# A nanobody on the strand face of a TsaA-like domain

## The starting complex

The target is a TsaA-like domain-containing protein, and the sequence shown may be only one domain of it. The binder is a nanobody, a single antibody domain that reaches its target mainly through three loops, CDR1 to CDR3. Residues are numbered sequentially along each chain as shown, not by an antibody scheme.

Target sequence: MEINPIGTAYKKESSDIMKIEIRQDYAEGLEGIDSLKEIVILYWMHELGKKERKKLKVHPRGDPTRPLAGVFTLRSPLRPNPIGVTKVRLVGREENSLFVEGLDAFDESPVVDIKKA

Starting binder sequence: QVQLVESGGGLVQAGGSLRLSCAASGSISSVNLYGWYRQAPGKQRDFLAVILLVGVAWYADSVKGRFTISRDNAKNTAYLQMNSLKVEDTAVYYCAATLSVRVPEKYWGQGTQVTVSS

Folding the sequences together gives this model.
Amino acid sequence: MEINPIGTAYKKESSDIMKIEIRQDYAEGLEGIDSLKEIVILYWMHELGKKERKKLKVHPRGDPTRPLAGVFTLRSPLRPNPIGVTKVRLVGREENSLFVEGLDAFDESPVVDIKKA
Amino acid sequence: QVQLVESGGGLVQAGGSLRLSCAASGSISSVNLYGWYRQAPGKQRDFLAVILLVGVAWYADSVKGRFTISRDNAKNTAYLQMNSLKVEDTAVYYCAATLSVRVPEKYWGQGTQVTVSS
């Protein structure tokens, strides 16, 4: 099983707006996206190490006073497949670039998929 | 209908500066995006810069640091400040606009010639 990134998210240091650049190979998948107010971005949290991805129980929000919880009951990035899932507002488009507000990814995060909200 | 009119082109020596304007007119409440593009003879049209309604701008690598896009929303006008011009910047420059996020229709100006002499 393979996951193929469809693009990359880029951050400007002084802006809450991120640019998602979609690879040309997938550009036809953007047809009609302009009509959507909000979209869901699935991205890879690529800065996590292999050790962090093996944990299956964590303290919620890293708070050691909270009981351990299974990672699938949480939105913690500490999980086997660190896929971020974030609803964002579409604020503009230029060719294969989408400009979005509310994406919580790091600069240069691989984008795995886009879905309607 | 919406019309875009570019102005400010002309002949300039290498190393010089020009400021292009793009005035949008017609039935407009606002413009979501302005973009600047250029096309040299025999070449494909190149993207240069885009500016969002809130003033956030993105640039092509080839012009980053030399060109600055801006907009005056009260005048429905976009600008391209071009500094440190090179002979390679010689082209017809086009303005484009998208009126809203929900309506993908892009409007184009007729273009203004910029010629950079050595």

Structures and binding outcomes alike are computed by a structure prediction model, not measured.

In the modelled complex, the binder sits across strands and neighbouring loops of the target. From CDR1, the Asn32 side chain hydrogen-bonds to the backbone of the target's Val91, while Leu33 lies against Gly92 and Arg93. CDR2 supplies a largely nonpolar patch: Val50 and Leu52 meet the target's Phe99, Leu52 also reaches Ile17, and Trp58 covers Lys12, Lys19 and Phe99. In CDR3, Val101 rests on Leu90 and Val91, Arg102 on Ser35 and Lys37, and Pro104 on Asp34, while Lys106 forms a salt bridge with Glu94. Two framework residues, Tyr37 and Phe47, also contact Glu94.

## The CDR2 rim and the CDR3 tip

The first candidate carries A57D, a substitution within the binding region that has a neutral predicted influence on binding. In CDR2, the backbone of residue 57 hydrogen-bonds to the target's Lys12 before and after the change. Asp57 adds a salt bridge to that lysine, as suits its opposite charge, while the binder's Arg102 loses its contact with Ser35. The contacts do not settle why the sum is neutral. The incumbent remains the starting design.

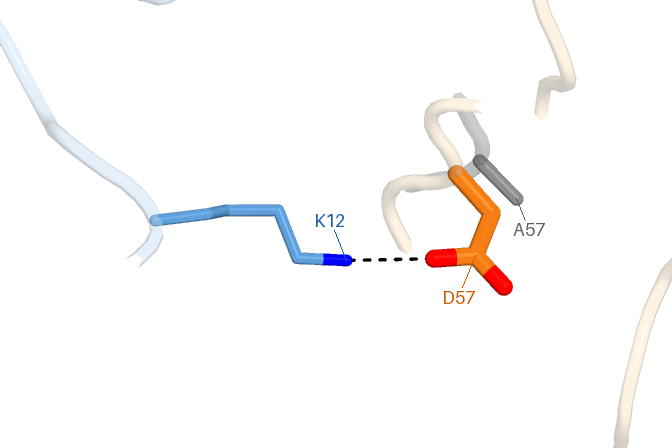
Close-up of A57D, with the old side chain in gray, the new one in orange and the target's Lys12 in blue. In every panel, a dashed line is a polar contact in that particular model; the description keeps to bonds found in a majority of the models.

The next candidate combines N32T, V50I, V56A and W58E. It seems that this set, placed in the incumbent, is highly unfavorable to predicted binding. Asn32 had bonded to the backbone of Val91, Val50 had touched Phe99, Val56 had made only marginal contact, and Trp58 had covered Lys12, Lys19 and Phe99. The new side chains have no reliable placement. Exchanging a broad aromatic ring for a small charged group may contribute, but the four effects cannot be separated. The incumbent is retained.

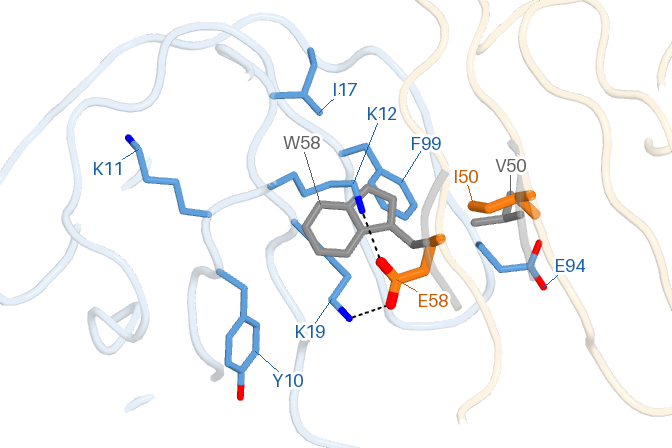
Close-up of W58E and V50I, with the target's Tyr10, Lys11, Lys12, Ile17, Lys19, Glu94 and Phe99.

P104R is then placed in the incumbent, and the model says it leaves the interface with the target essentially intact. Pro104, in CDR3, rests against the target's Asp34. Arg104 keeps that contact, also touches Arg93 and forms a salt bridge with Glu95. The gain may be offset by the like charge of Arg93 close by; the binder's Arg102 also comes near Lys37, another like charge. The substitution is not carried forward.

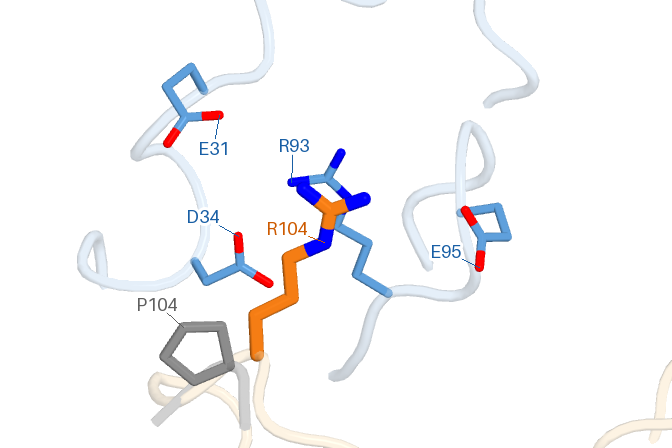
Close-up of P104R, with the target's Glu31, Asp34, Arg93 and Glu95.

## From CDR1 to the base of CDR3

The L33Y variant is built from the incumbent and, toward the target, is predicted to be much the weaker binder. Leu33, in CDR1, lies against the target's Gly92 and Arg93; for Tyr33 the model finds no dependable arrangement. Since this is a single substitution, the loss belongs to it. Tyrosine's greater bulk may be hard to accommodate here. The incumbent stands.

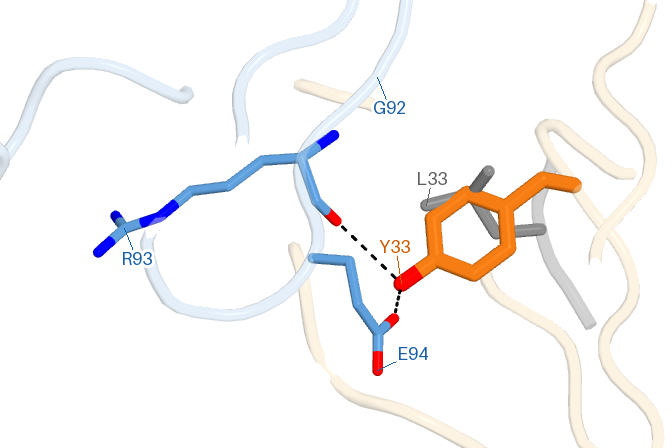
Close-up of L33Y, with the target's Gly92, Arg93 and Glu94.

The following candidate brings together N32M, L52K, A57Q and P104R. According to the prediction, it binds the target far worse than the incumbent. The changes affect the Asn32 bond to Val91, the Leu52 contacts with Ile17 and Phe99, the backbone bond from residue 57 to Lys12, and the Pro104 contact with Asp34. None of the replacements is placed with confidence. P104R alone was neutral, so the damage probably involves the other three, though which of them matters remains open. The incumbent is kept.

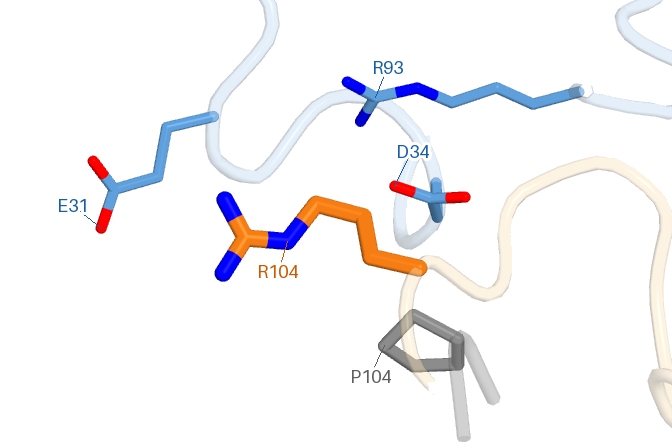
Close-up of P104R, laid onto the earlier design's pose, with the target's Glu31, Asp34 and Arg93.

V101W, within the binding region of the binder, strongly disfavors predicted binding to the target. Val101 sits in CDR3 against the target's Leu90 and Val91, a nonpolar pairing. Tryptophan is nonpolar too, yet the model offers no trustworthy position for it. Its much larger size is a plausible reason. The incumbent therefore keeps its valine.

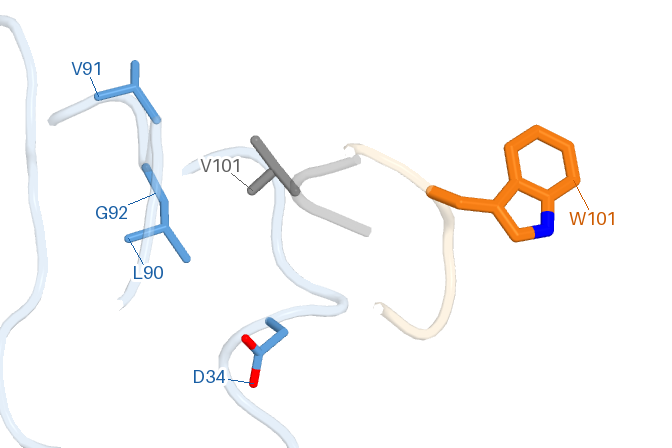
Close-up of V101W, laid onto the earlier design's pose, with the target's Asp34, Leu90, Val91 and Gly92.

## The CDR2 patch and its CDR3 neighbours

It seems that L52S, when placed in the incumbent, is unfavorable to predicted binding, a plain loss rather than a large one. Leu52, in CDR2, meets the target's Ile17 and Phe99. Serine is smaller and more polar, so it probably offers these nonpolar side chains less to hold, although its own contacts are not reliably modelled. Leucine stays in the incumbent.

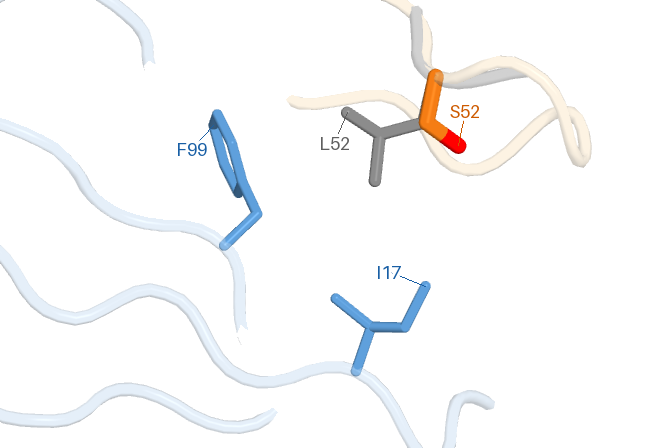
Close-up of L52S, laid onto the earlier design's pose, with the target's Ile17 and Phe99.

For P104A, the model says the interface with the target is left intact. Ala104 still rests on the target's Asp34, as Pro104 does, and Val56 of the binder now makes fuller contact with Ile17. The preserved Asp34 contact is consistent with the neutral prediction, and suggests that proline is not essential at this position. The incumbent nevertheless passes on unchanged.

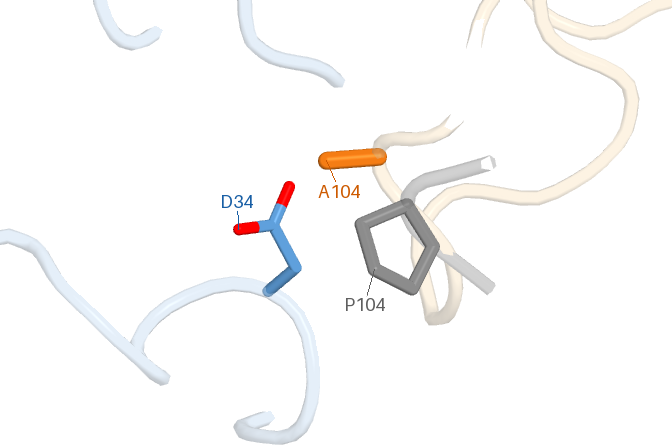
Close-up of P104A, with the target's Asp34.

A variant carrying V56I, W58E, V101A and R102N is built from the incumbent. Toward the target, it is predicted to be by far the weaker binder. Val56 had only slight contact with Lys12, Ser15 and Ile17, but the other three were more engaged: Trp58 with Lys12, Lys19 and Phe99, Val101 with Leu90 and Val91, and Arg102 with Ser35 and Lys37. No replacement has a confident position. Losing the Trp58 ring may matter, but the combination cannot prove it. The incumbent is unchanged.

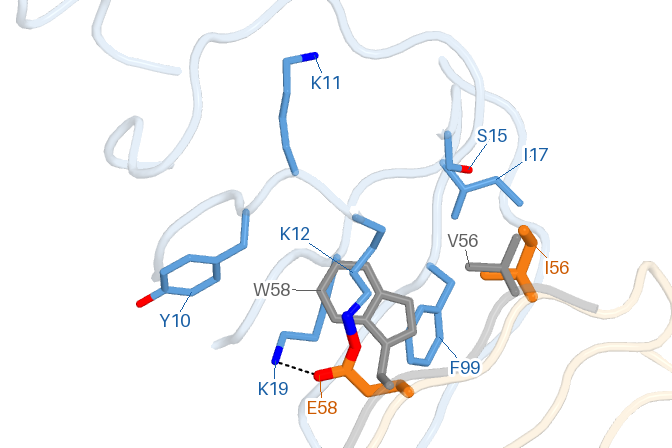
Close-up of W58E and V56I, with the target's Tyr10, Lys11, Lys12, Ser15, Ile17, Lys19 and Phe99.

According to the prediction, the V50R variant binds the target far worse than the incumbent. Val50, in CDR2, faces the target's Phe99. Arginine is longer and positively charged, and the model cannot place it dependably. The likely problem is a bulky charge where a compact nonpolar side chain had met an aromatic ring. With only one residue altered, the loss can be assigned to this position. Val50 remains.

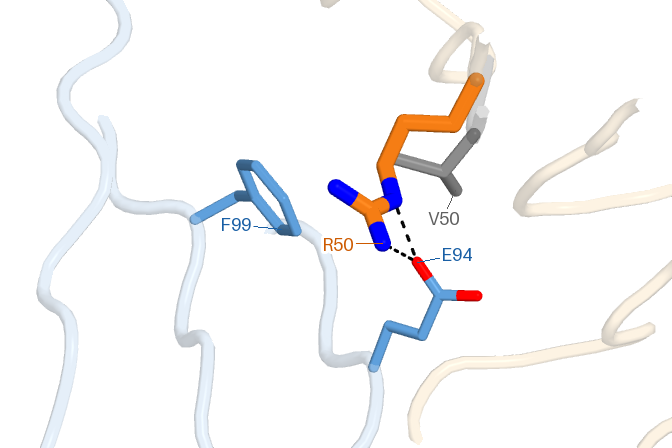
Close-up of V50R, with the target's Glu94 and Phe99.

L33Q, V50H, W58E and R102M together, within the binding region of the binder, strongly disfavor predicted binding to the target. The side chains they replace meet Gly92 and Arg93, Phe99, the Lys12–Lys19–Phe99 patch, and Ser35 with Lys37, respectively. None of the new contacts can be read with confidence. R102M removes a positive charge and W58E adds a negative one, but no single culprit can be named. The incumbent goes forward as before.

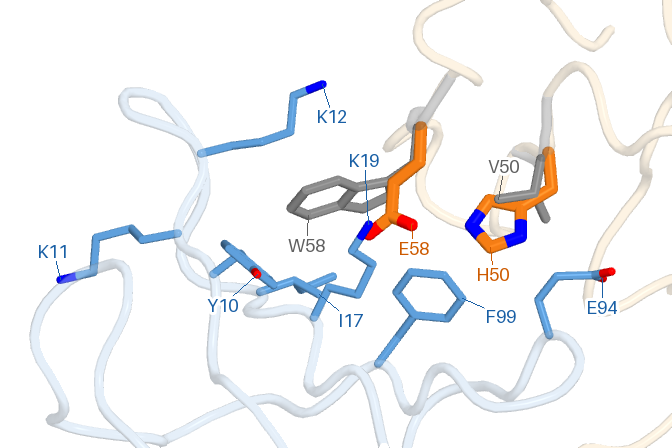
Close-up of W58E and V50H, laid onto the earlier design's pose, with the target's Tyr10, Lys11, Lys12, Ile17, Lys19, Glu94 and Phe99.

## CDR2 and CDR3 around the charged strand

The next candidate combines L53R, A57D, V101P and P104R. It seems that this set, when placed in the incumbent, is favorable to predicted binding. Residue 53 has no steady target contact before or after. Asp57 adds its salt bridge to Lys12, Pro101 keeps Val91 but gives up Leu90, and Arg104 bridges to Glu95 while lying near Arg93. A57D and P104R were each neutral alone, so the gain may come from L53R, V101P or the combination. All four substitutions enter the new incumbent.

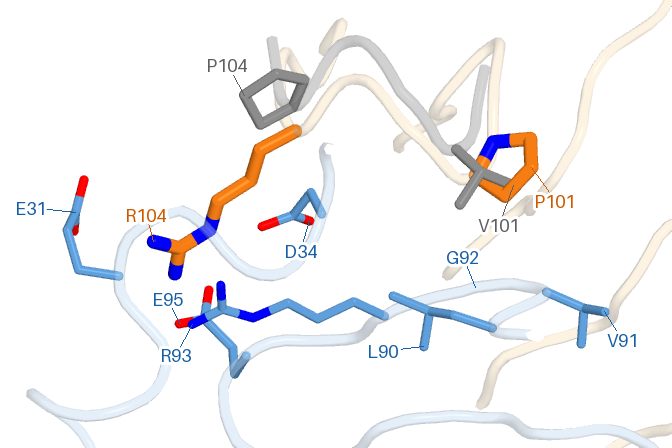
Close-up of V101P and P104R, with the target's Glu31, Asp34, Leu90, Val91, Gly92, Arg93 and Glu95.

D57M, P101F, R104L and K106R are now introduced together, and the model says they greatly weaken the interface with the target. In the incumbent, Asp57 bridges to Lys12, Pro101 touches Val91, Arg104 bridges to Glu95, and Lys106 bridges to both Glu94 and Glu95. The replacements have no reliable placement. Methionine and leucine cannot supply the charges they displace, which may contribute, but the shares are unknown. The incumbent is not altered.

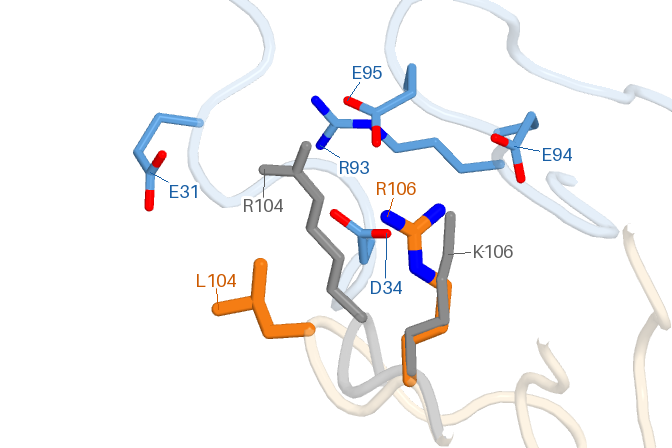
Close-up of R104L and K106R, laid onto the earlier design's pose, with the target's Glu31, Asp34, Arg93, Glu94 and Glu95.

The V54Y, W58Y, P101S and R104Y variant is built from the incumbent. Toward the target, it is predicted to be much the weaker binder. Val54 only grazes Ile17, whereas Trp58 now spans Tyr10, Lys11, Lys12, Lys19 and Phe99; Pro101 meets Val91, and Arg104 bridges to Glu95. The new side chains cannot be placed confidently. Tyrosine at 58 is still aromatic but smaller, so reduced coverage is possible, though unproven in this mixture. Trp58 and its companions stay.

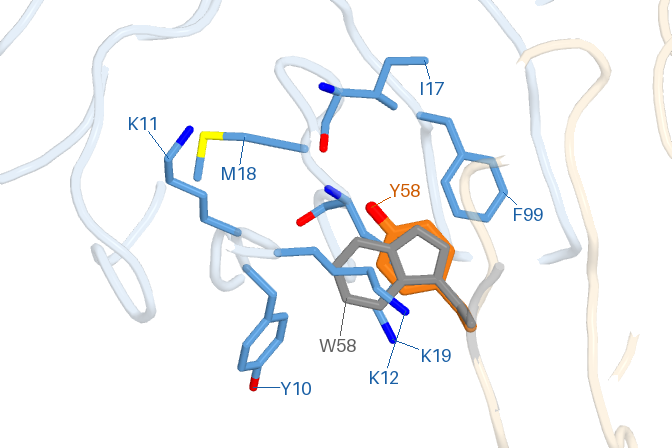
Close-up of W58Y, laid onto the earlier design's pose, with the target's Tyr10, Lys11, Lys12, Ile17, Met18, Lys19 and Phe99.

N32R, V50L, P101K and R104L form the next set. According to the prediction, this variant binds the target far worse than the incumbent. It replaces the Asn32 side chain bonded to the Val91 backbone, the Val50 contact with Phe99, the Pro101 contact with Val91, and the Arg104 bridge to Glu95. Nothing dependable is seen in their place. Uncharged Leu104 cannot form that bridge, one possible factor among four. The incumbent is again retained.

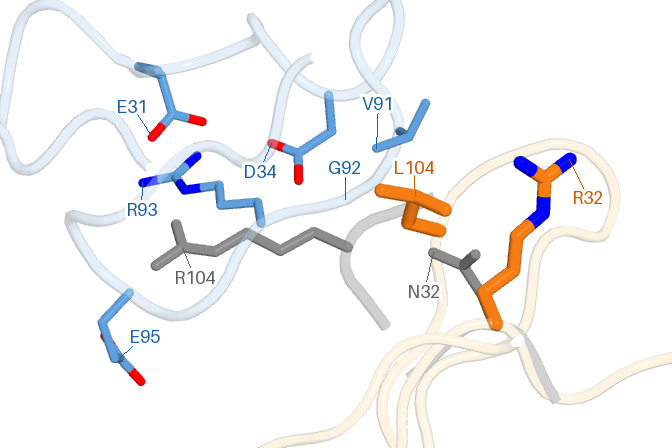
Close-up of R104L and N32R, laid onto the earlier design's pose, with the target's Glu31, Asp34, Val91, Gly92, Arg93 and Glu95.

## The CDR3 tip and CDR1 beside Arg93

V103S, within the binding region of the binder, favors predicted binding to the target. Val103 in CDR3 has only a marginal contact with the target's Asp34, and Ser103 has much the same. The improvement belongs to this substitution, but the contacts do not explain it. Ser103 joins the incumbent.

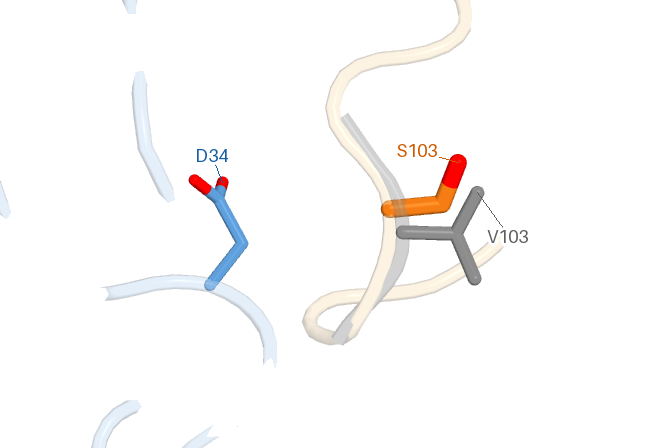
Close-up of V103S, with the target's Asp34.

The last candidate carries L33Q, Y34F, T98N and E105K. It seems that this set, when placed in the incumbent, is favorable to predicted binding. Leu33 had come to touch Arg93 and Phe99 only lightly; the Gln33 side chain hydrogen-bonds to the backbone of Arg93. The other three residues have no steady target contact before or after. Elsewhere, Val56 gains contact with Ile17, while Lys106 loses its bridge to Glu95. The new polar bond may help, but the four substitutions were not separated. All are kept.

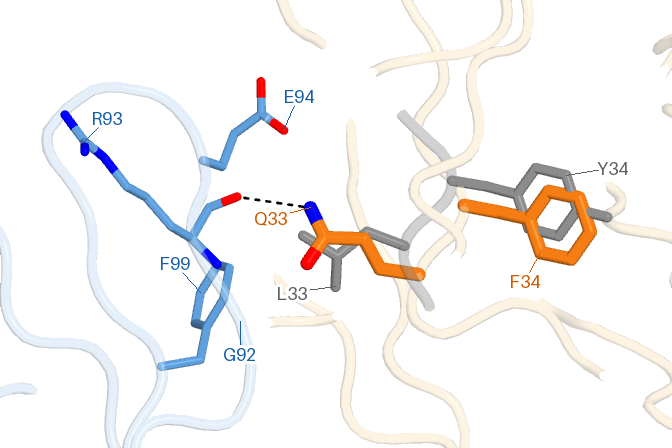
Close-up of L33Q and Y34F, with the target's Gly92, Arg93, Glu94 and Phe99.

## The final complex

This last candidate is the overall best, predicted to bind far better than the starting design, with moderate confidence in its interface.

Final binder sequence: QVQLVESGGGLVQAGGSLRLSCAASGSISSVNQFGWYRQAPGKQRDFLAVILRVGVDWYADSVKGRFTISRDNAKNTAYLQMNSLKVEDTAVYYCAANLSPRSRKKYWGQGTQVTVSS

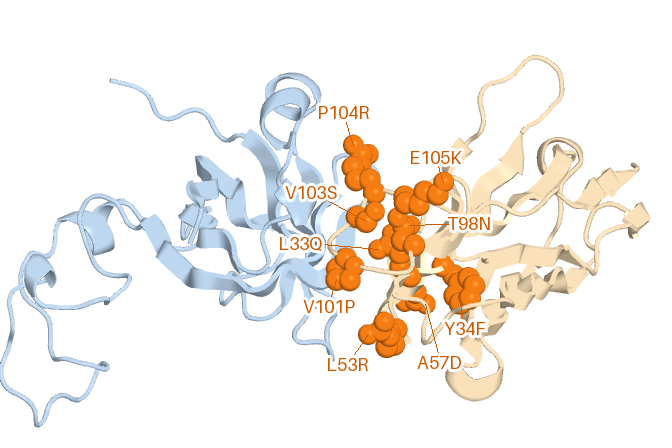
The whole final complex, with the target in pale blue, the binder in pale orange and the side chains that differ from the start as orange spheres.

## What this target wants from a binder

The predictions favor a nonpolar CDR2 center flanked by polar and charged contacts. Against Phe99, they favor compact, nonpolar Val50 over arginine. At 52, leucine suits Ile17 and Phe99 better than serine. Trp58 spans the neighbouring patch; glutamate or tyrosine there appears only in sets that lose badly, so keeping tryptophan is prudent rather than proven. Asp57 can pair with Lys12, but is neutral alone.

In CDR1, Asn32 holds the Val91 backbone, and every set replacing it fares far worse, though never in isolation. At 33, tyrosine is best avoided. Glutamine belongs to one losing set and one winning set, so its value depends on context or companions.

In CDR3, tryptophan at 101 is strongly disfavored, while proline is accepted within a winning set. Arg102 contacts Ser35, Leu36 and Lys37 in the final model and is worth preserving, though its replacements were tested only in combination. Position 104 tolerates proline, alanine or arginine; arginine can reach Glu95 but sits near Arg93. Lys106 offers a positive charge to Glu94. Serine at 103 is favored without a clear contact-based reason. Overall, the predictions advise against placing charge into the Phe99 patch or excess bulk at 33 and 101.